The target is bacterial adenosylmethionine decarboxylase: MHFGEHVTIDGYGGDPDLLDSEVAVRSSLEELCNVLKMHMIITPVVVEASDNGIKDPGGWSGFVMIAESHISIHTFPRRRFVSADVYTCQNGLNPEFISDFFKKKFQLEEVEMNFIKRGEKYPEHNLV

The starting design is a 64-residue minibinder: SKPLSEENNAIFEKAVKEAAKSMQERGGPMTRDEALAVRQAMAGTPLDRYFDHVYDFLNRHFGN

Predicted complex (target, then binder):
């Protein structure tokens, strides 16, 4: 048992139109919460990031809050790239499922995934 | 935690979008005034305890 889990997703070669779609970004958060059986405290907030002519070529950033958890996403359509994070204070995330979810959602050619267990020495009785 | 009402959700979303726009136009980390506006939109709602998450999100994605 451990305190929490964090899955990171970095996806490459995605469909620029899906990555540049507020609707697709918003629905990715809603759909992932639903299939993970996570109850949203808010509807997802999705905000357009402007091209600043330096590092950030523009795209979409969004998040959704679940009790002691959250999901966030940032897309870079012109780089065909997405970065997403799933944080939870629970155990049982399926990182391969989450990776496959984003791969299908944005038609990614490749996905980098990391699965991080947080607080492996944290006693189970303190989790209540 | 209970879901936000539709009215409070709209107020919160507007505040986050306005802060992100202000940060992007200015090109820097969240200011005290931007943070206060977001905090005020969260006050008295189930989101009170999540300010640090929203703050980190905005700075990570819009604070450059």
């Amino acid at each position: 048992m451990h305190f929490g889990e964090h899955v990171t997703i970095d996806g490459y070669g995605g469909d620029p139109d899906l990555l540049d779609s507020e609707v697709a970004v918003r629905s990715s958060l809603e759909e992932l919460c639903n299939v993970l059986k996570m109850h949203m405290i808010i509807t997802p907030v999705v905000v357009e990031a402007s091209d600043n002519g330096i590092k950030d070529p523009g795209g979409w950033s969004g998040f959704v809050m679940i009790a002691e958890s959250h999901i966030s996403i940032h897309t870079f359509p012109r780089r065909r790239f997405v970065s997403a994070d799933v944080y939870t204070c629970q155990n049982g995330l399926n990182p391969e499922f989450i990776s496959d979810f984003f791969k299908k959602k944005f038609q990614l050619e490749e996905v980098e995934m990391n699965f991080i267990k947080r607080g492996e020495k944290y006693p189970e009785h303190n989790l209540v | 935690s209970k879901p936000l009402s539709e009215e409070n959700n709209a107020i919160f979303e507007k505040a986050v979008k306005e802060a992100a726009k202000s940060m992007q136009e200015r090109g820097g980390p969240m200011t005290r005034d931007e943070a206060l506006a977001v905090r005020q939109a969260m006050a008295g709602t189930p989101l009170d305890r999540y300010f640090d998450h929203v703050y980190d999100f905005l700075n990570r994605h819009f604070g450059n």

The site lies mostly on the target's strands. Target I41, I42, V45, V47, F63 and M65 form a hydrophobic surface, joined by polar T43, S61, H70, S72, H74 and D85. The binder meets it with helix 1, helix 3 and nearby loops. All structures and binding outcomes here are computed; none is measured.

## Step 1: K17W and A20F

Of the starting design and the K17W, A20F variant, the predicted better binder is the starting design, by far. In binder helix 1, K17 rests on target V47 near the like charge of target R26, and A20 only grazes that valine. The variant cannot be placed reliably, perhaps because two bulky rings do not fit here.

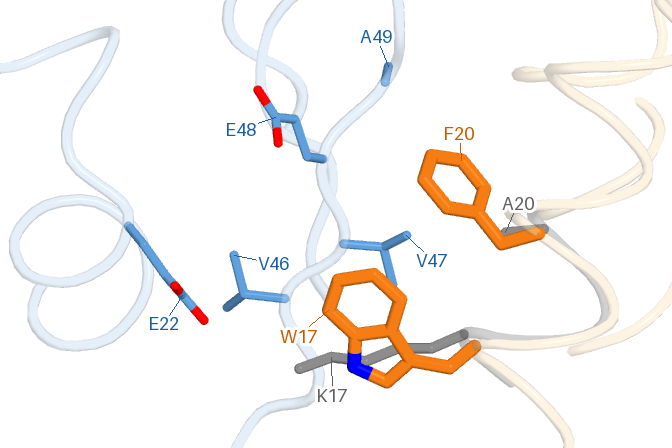
K17W and A20F are laid onto the earlier pose, with old side chains gray, new ones orange, and target residues including V46, V47 and E48 blue. These views use one predicted model apiece and draw its polar contacts as dashes; some don't hold up in repeat predictions, and the text doesn't count them.

## Step 2: Q24T and F57H

What Q24T and F57H do to predicted binding is weaken it. Binder Q24, in helix 1, hydrogen-bonds to the backbone of target E48 and S50. Binder F57, in helix 3, lies across target S61, G62, F63 and S72. No dependable pose emerges afterward. Threonine's shorter reach or histidine's smaller, more polar ring could be responsible.

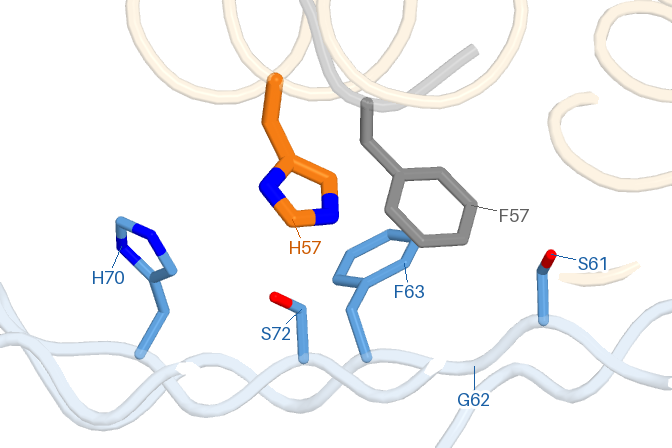
F57H is shown with target S61, G62, F63 and S72.

## Step 3: F12I

For F12I, the prediction is reduced binding. Binder F12 extends from helix 1 onto target I42, V45 and F63, while the variant's placement is uncertain. Since isoleucine is also hydrophobic, this lone swap suggests that the ring's size or shape matters.

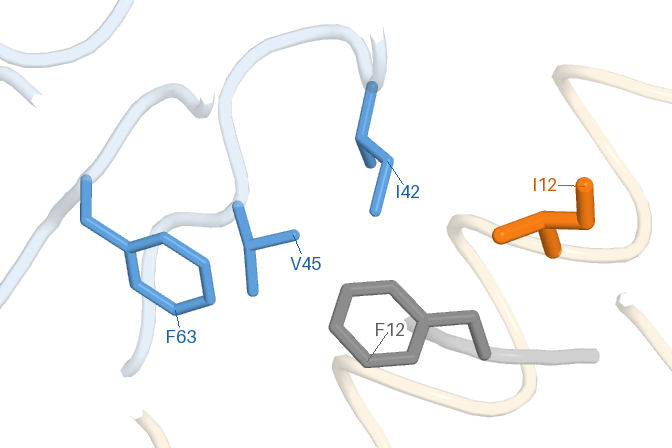
F12I is shown with target I42, V45 and F63.

## Step 4: S1A and F57R

After S1A and F57R, modelled binding deteriorates. At the binder's N-terminus, alanine keeps serine's contact with target I41 and adds target A67. Binder R57 leaves the patch around target F63 and leans on target H70 instead. Uncovering that patch is the likelier cost, though the swaps are not separated.

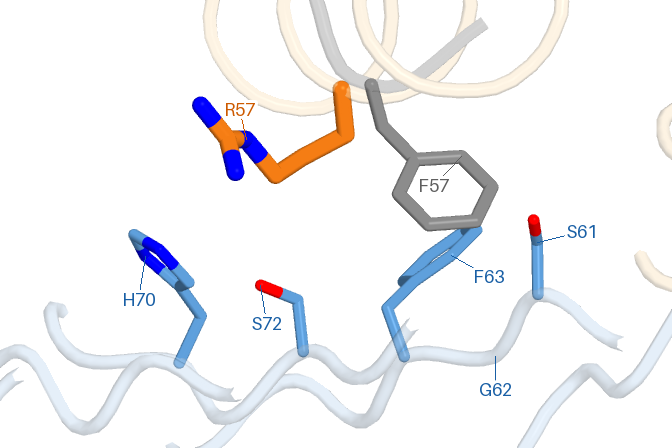
F57R appears beside target G62, F63, H70 and S72.

## Step 5: K17I and Y50F

With K17I and Y50F, the complex is predicted to stay about as stable as before. Binder I17 removes the like charge near target R26 but only brushes target V47. In the binder loop before helix 3, F50 sits against target I41 and M65 as tyrosine does, and neighboring binder R49 gains a hydrogen bond to the backbone of target A67. Small gains and losses may cancel, and neither swap is kept.

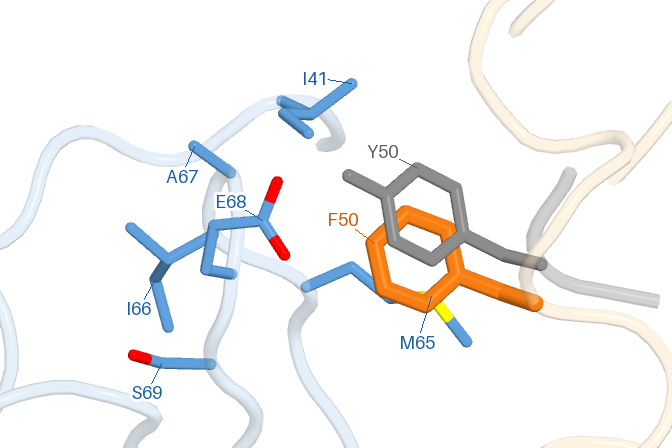
Y50F appears beside target I41, M65, A67 and E68.

## Step 6: Q24H

The Q24H form is expected to grip the target about as tightly as the starting design. Histidine preserves the contact with target A49 and the bond to the backbone of target S50. It loses the bond to target E48 but reaches target N52 and D56, while binder N64 meets target K55. New contacts need not mean a better design, and Q24 stays.

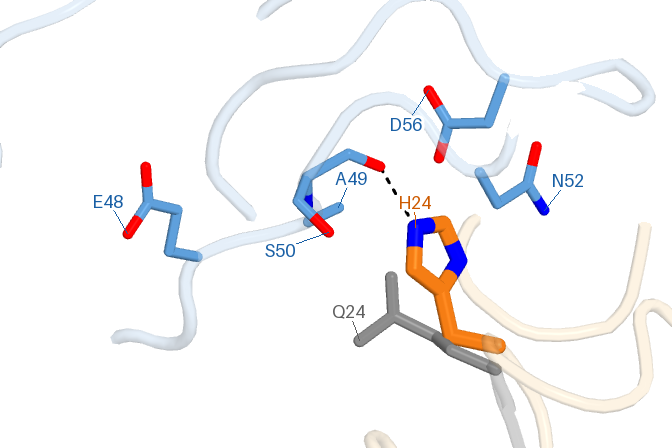
Q24H is drawn with target E48, A49, S50, N52 and D56.

## Step 7: F12A and R60H

Between the F12A, R60H variant and the starting design, the predicted better binder is the starting design. Alanine removes the ring that covers target I42, V45 and F63. Histidine replaces the helix 3 arginine that forms a salt bridge with target D85. Either loss could matter, and the variant has no trustworthy pose to inspect.

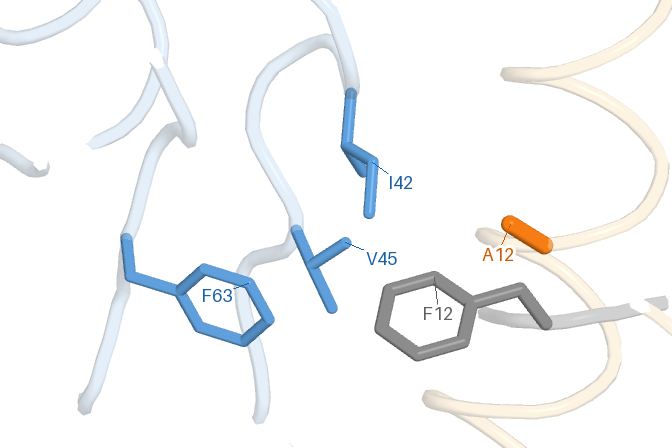
F12A is drawn with target I42, V45 and F63.

## Step 8: N9Q and H53E

The effect of N9Q and H53E on computed binding is to strengthen it. In binder helix 1, Q9 keeps asparagine's hydrogen bonds to target T43, including its backbone, and now nestles against that residue. In helix 3, binder E53 touches target M65 and H70, as histidine does. Binder F12 loses contact with target I42, and binder K17 no longer sits close to target R26.

Glutamine's extra reach or a better charge balance may help, but neither swap can take sole credit. Both are carried forward in the best design so far.

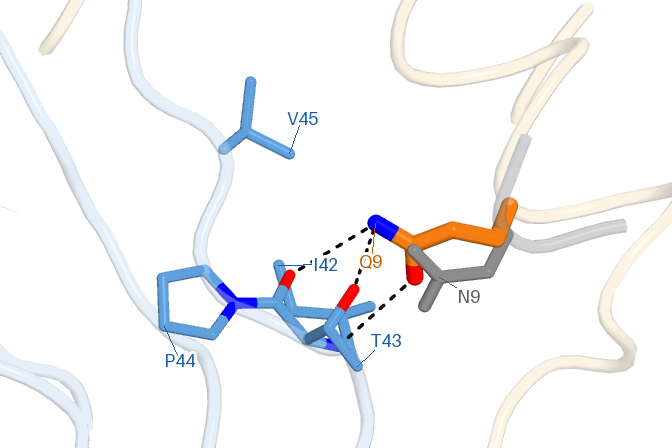
N9Q is shown with target I42, T43, P44 and V45.

## Step 9: E13Y and N64E

For E13Y with N64E, the prediction is sharply reduced binding. In binder helix 1, Y13 retains glutamate's contact with target V45 and adds a hydrogen bond to target R26, while binder K17 slips off target V47. At the binder's C-terminus, E64 loses asparagine's faint contact with target K55 and D56. These modest changes do not explain so large a drop.

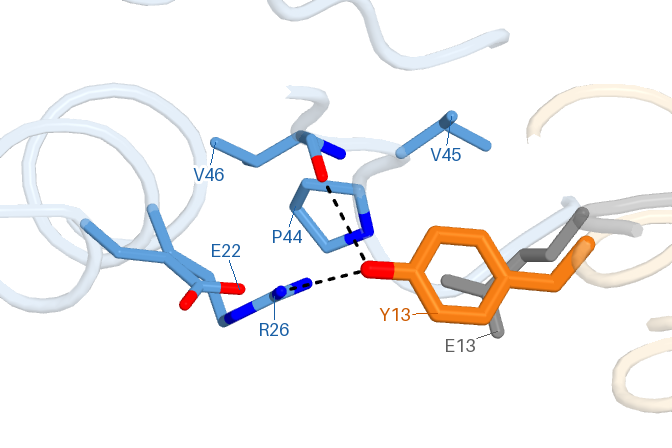
E13Y is shown with target R26, P44, V45 and V46.

## Step 10: V16L

After V16L, predicted binding improves. In binder helix 1, valine rests on target V45, whereas leucine only skims target V45 and V47. Binder F12 regains target I42 but loses target F63, and binder L47 picks up target I41.

Leucine's own contacts do not account for the gain. It may adjust the surrounding packing, or help because it favors a helix more than beta-branched valine does. L16 joins the best design so far.

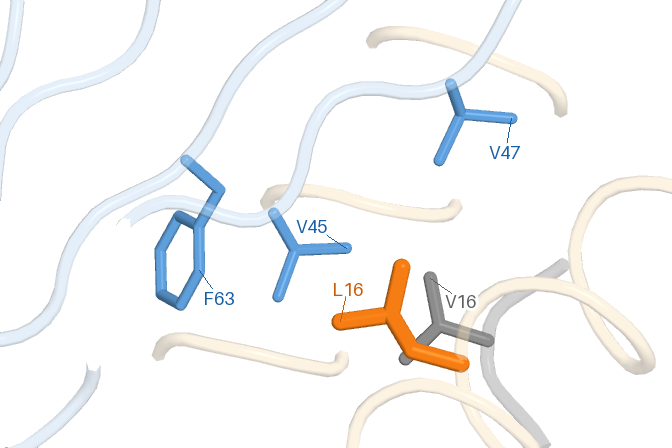
V16L appears beside target V45, V47 and F63.

## Step 11: Y50F and E53R

Owing to Y50F and E53R, the modelled complex weakens. In the best design so far, binder Y50 hydrogen-bonds to the backbone of target E68. Phenylalanine loses that bond and the contact with target I41. Binder R53 stays against target M65 and H70 and adds a bond to the backbone of target S69.

Step 5 tolerates Y50F, which casts suspicion on the charge reversal. However, Y50 has no such hydrogen bond to lose in that step, so either swap may contribute here.

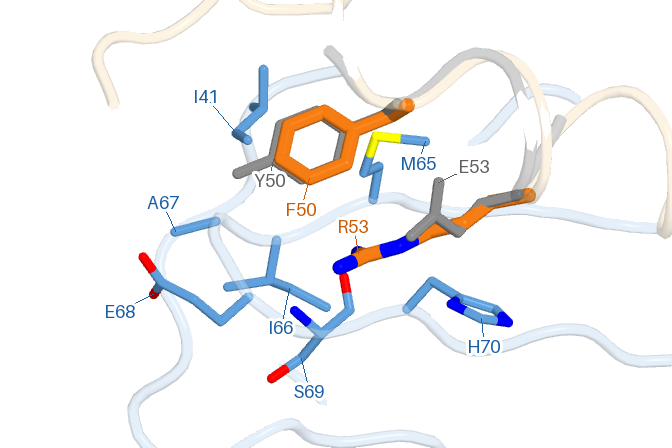
E53R and Y50F appear beside target I41, M65, E68, S69 and H70.

## Step 12: E13A and L16V

The E13A, L16V form is predicted to grip the target far less tightly. Binder A13 scarcely reaches target V45, although the restored valine settles on it. Binder K17, L47 and E53 lose contact with target V47, I41 and M65, respectively, despite gains at target A49 and H74. Undoing step 10 presumably explains part of the drop, and its size suggests that losing E13 also hurts.

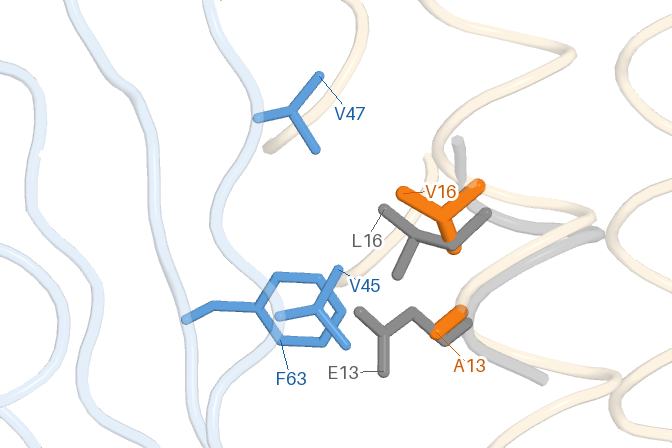
L16V and E13A are drawn with target V45, V47 and F63.

## Step 13: L16I and H61Y

Of the L16I, H61Y variant and the best design so far, the variant is the weaker predicted binder. Binder I16 engages target V45 and F63, while binder Q9 and L47 lose target I42 and I41, respectively. In helix 3, binder Y61 still touches target S61 and H74 but lacks histidine's hydrogen bonds to them. Those missing bonds, or the return of beta branching at binder position 16, could be the cause.

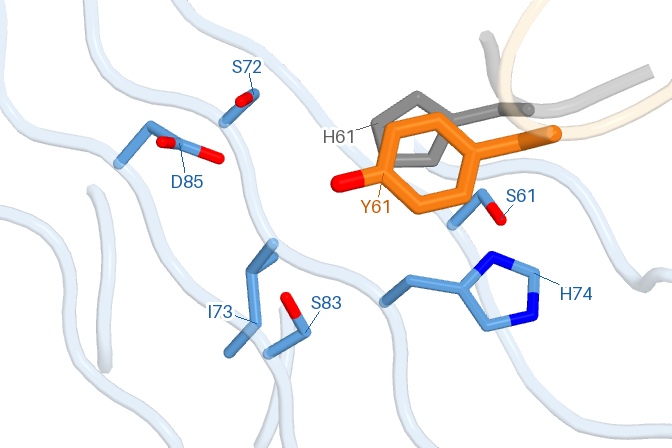
H61Y is drawn with target S61, S72, I73 and H74.

## Step 14: F57N

What F57N does to predicted binding is weaken it greatly. Asparagine hydrogen-bonds to target S72 and H74 and still meets target F63, but it no longer covers target S61 and G62. Glycine leaves a flat stretch of strand that suits a ring, and new polar bonds apparently cannot replace that fit.

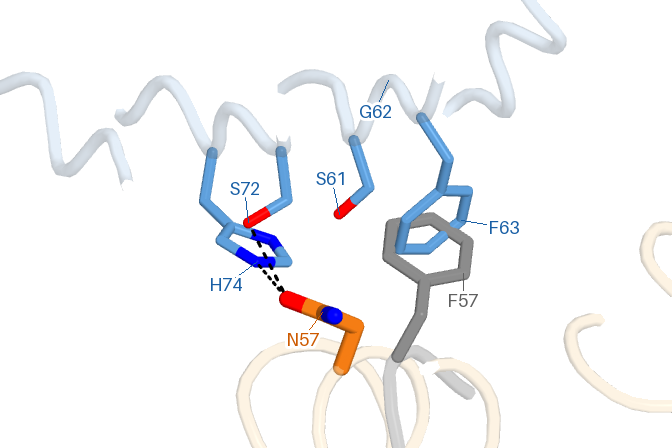
F57N is shown with target S61, G62, F63, S72 and H74.

## Step 15: Y55W and F57Y

For Y55W with F57Y, the prediction is enhanced binding. Binder Y57 keeps a ring over target G62, F63 and S72 and adds a hydrogen bond to target S61. Binder L16 closes onto target V45, and binder H61 gains contact with target I73 while losing its bond to target H74.

Binder position 55, also in helix 3, makes no lasting target contact before or after. That makes Y57 the more plausible source of the gain, though W55 could act indirectly. Both swaps are carried forward.

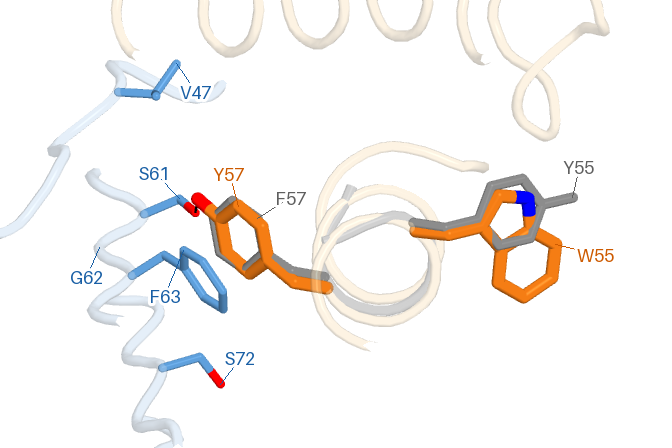
F57Y and Y55W are shown with target S61, G62, F63 and S72.

## Step 16: E13M and N64D

After E13M and N64D, computed binding deteriorates severely. Beforehand, binder E13 lies against target V45 and binder N64 just brushes target N52. The variant's pose is too uncertain to read. One possibility is that E13's negative charge suits the neighborhood of target R26, though no salt bridge is seen.

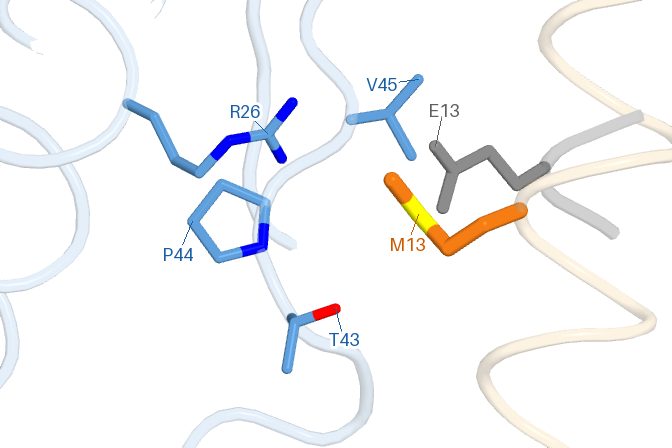
E13M appears beside target R26, T43, P44 and V45.

## The resulting design

The best design overall comes from step 15 and carries N9Q, V16L, H53E, Y55W and F57Y. It is predicted to bind far better than the start, with a confidently modelled interface.

Its sequence is: SKPLSEENQAIFEKALKEAAKSMQERGGPMTRDEALAVRQAMAGTPLDRYFDEVWDYLNRHFGN

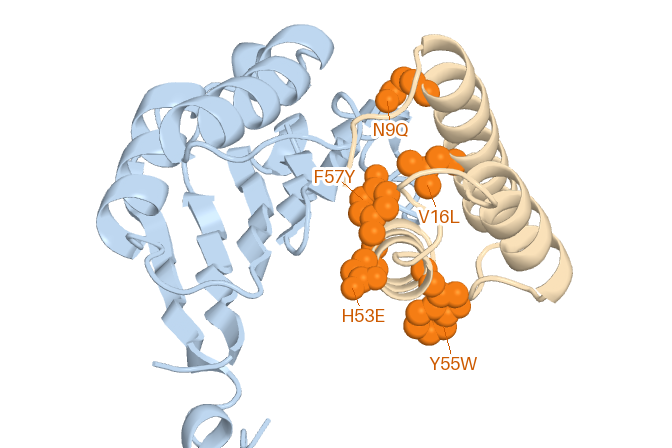
The whole final complex shows the target in pale blue and the binder in pale orange, with side chains that differ from the start as orange spheres.

## What this target wants

Along binder helix 1, the predictions favor phenylalanine at 12 against target I42 and V45, and leucine at 16 beside target V45. They also favor keeping binder E13: every variant replacing it fares far worse, although each carries a second swap. Binder Q9, bonded to target T43, and binder E53, against target M65 and H70, are favored as a pair.

On binder helix 3, the predictions favor a six-membered aromatic ring at 57 over target G62 and F63, with tyrosine alongside binder W55 doing best. The favored design also retains binder Y50 on target I41 and M65, binder R60 paired with target D85, and binder H61 bonded to target S61. Binder L4, L47, V54 and F62 supply hydrophobic contacts but are untested, while position 24 accepts glutamine or histidine.

The predictions argue against shrinking binder F12 or putting a small polar residue at 57. Less certainly, because the swaps are paired, they disfavor arginine at 53 or 57 and bulky rings at both 17 and 20. They favor added hydrogen bonds only where the hydrophobic cover is preserved.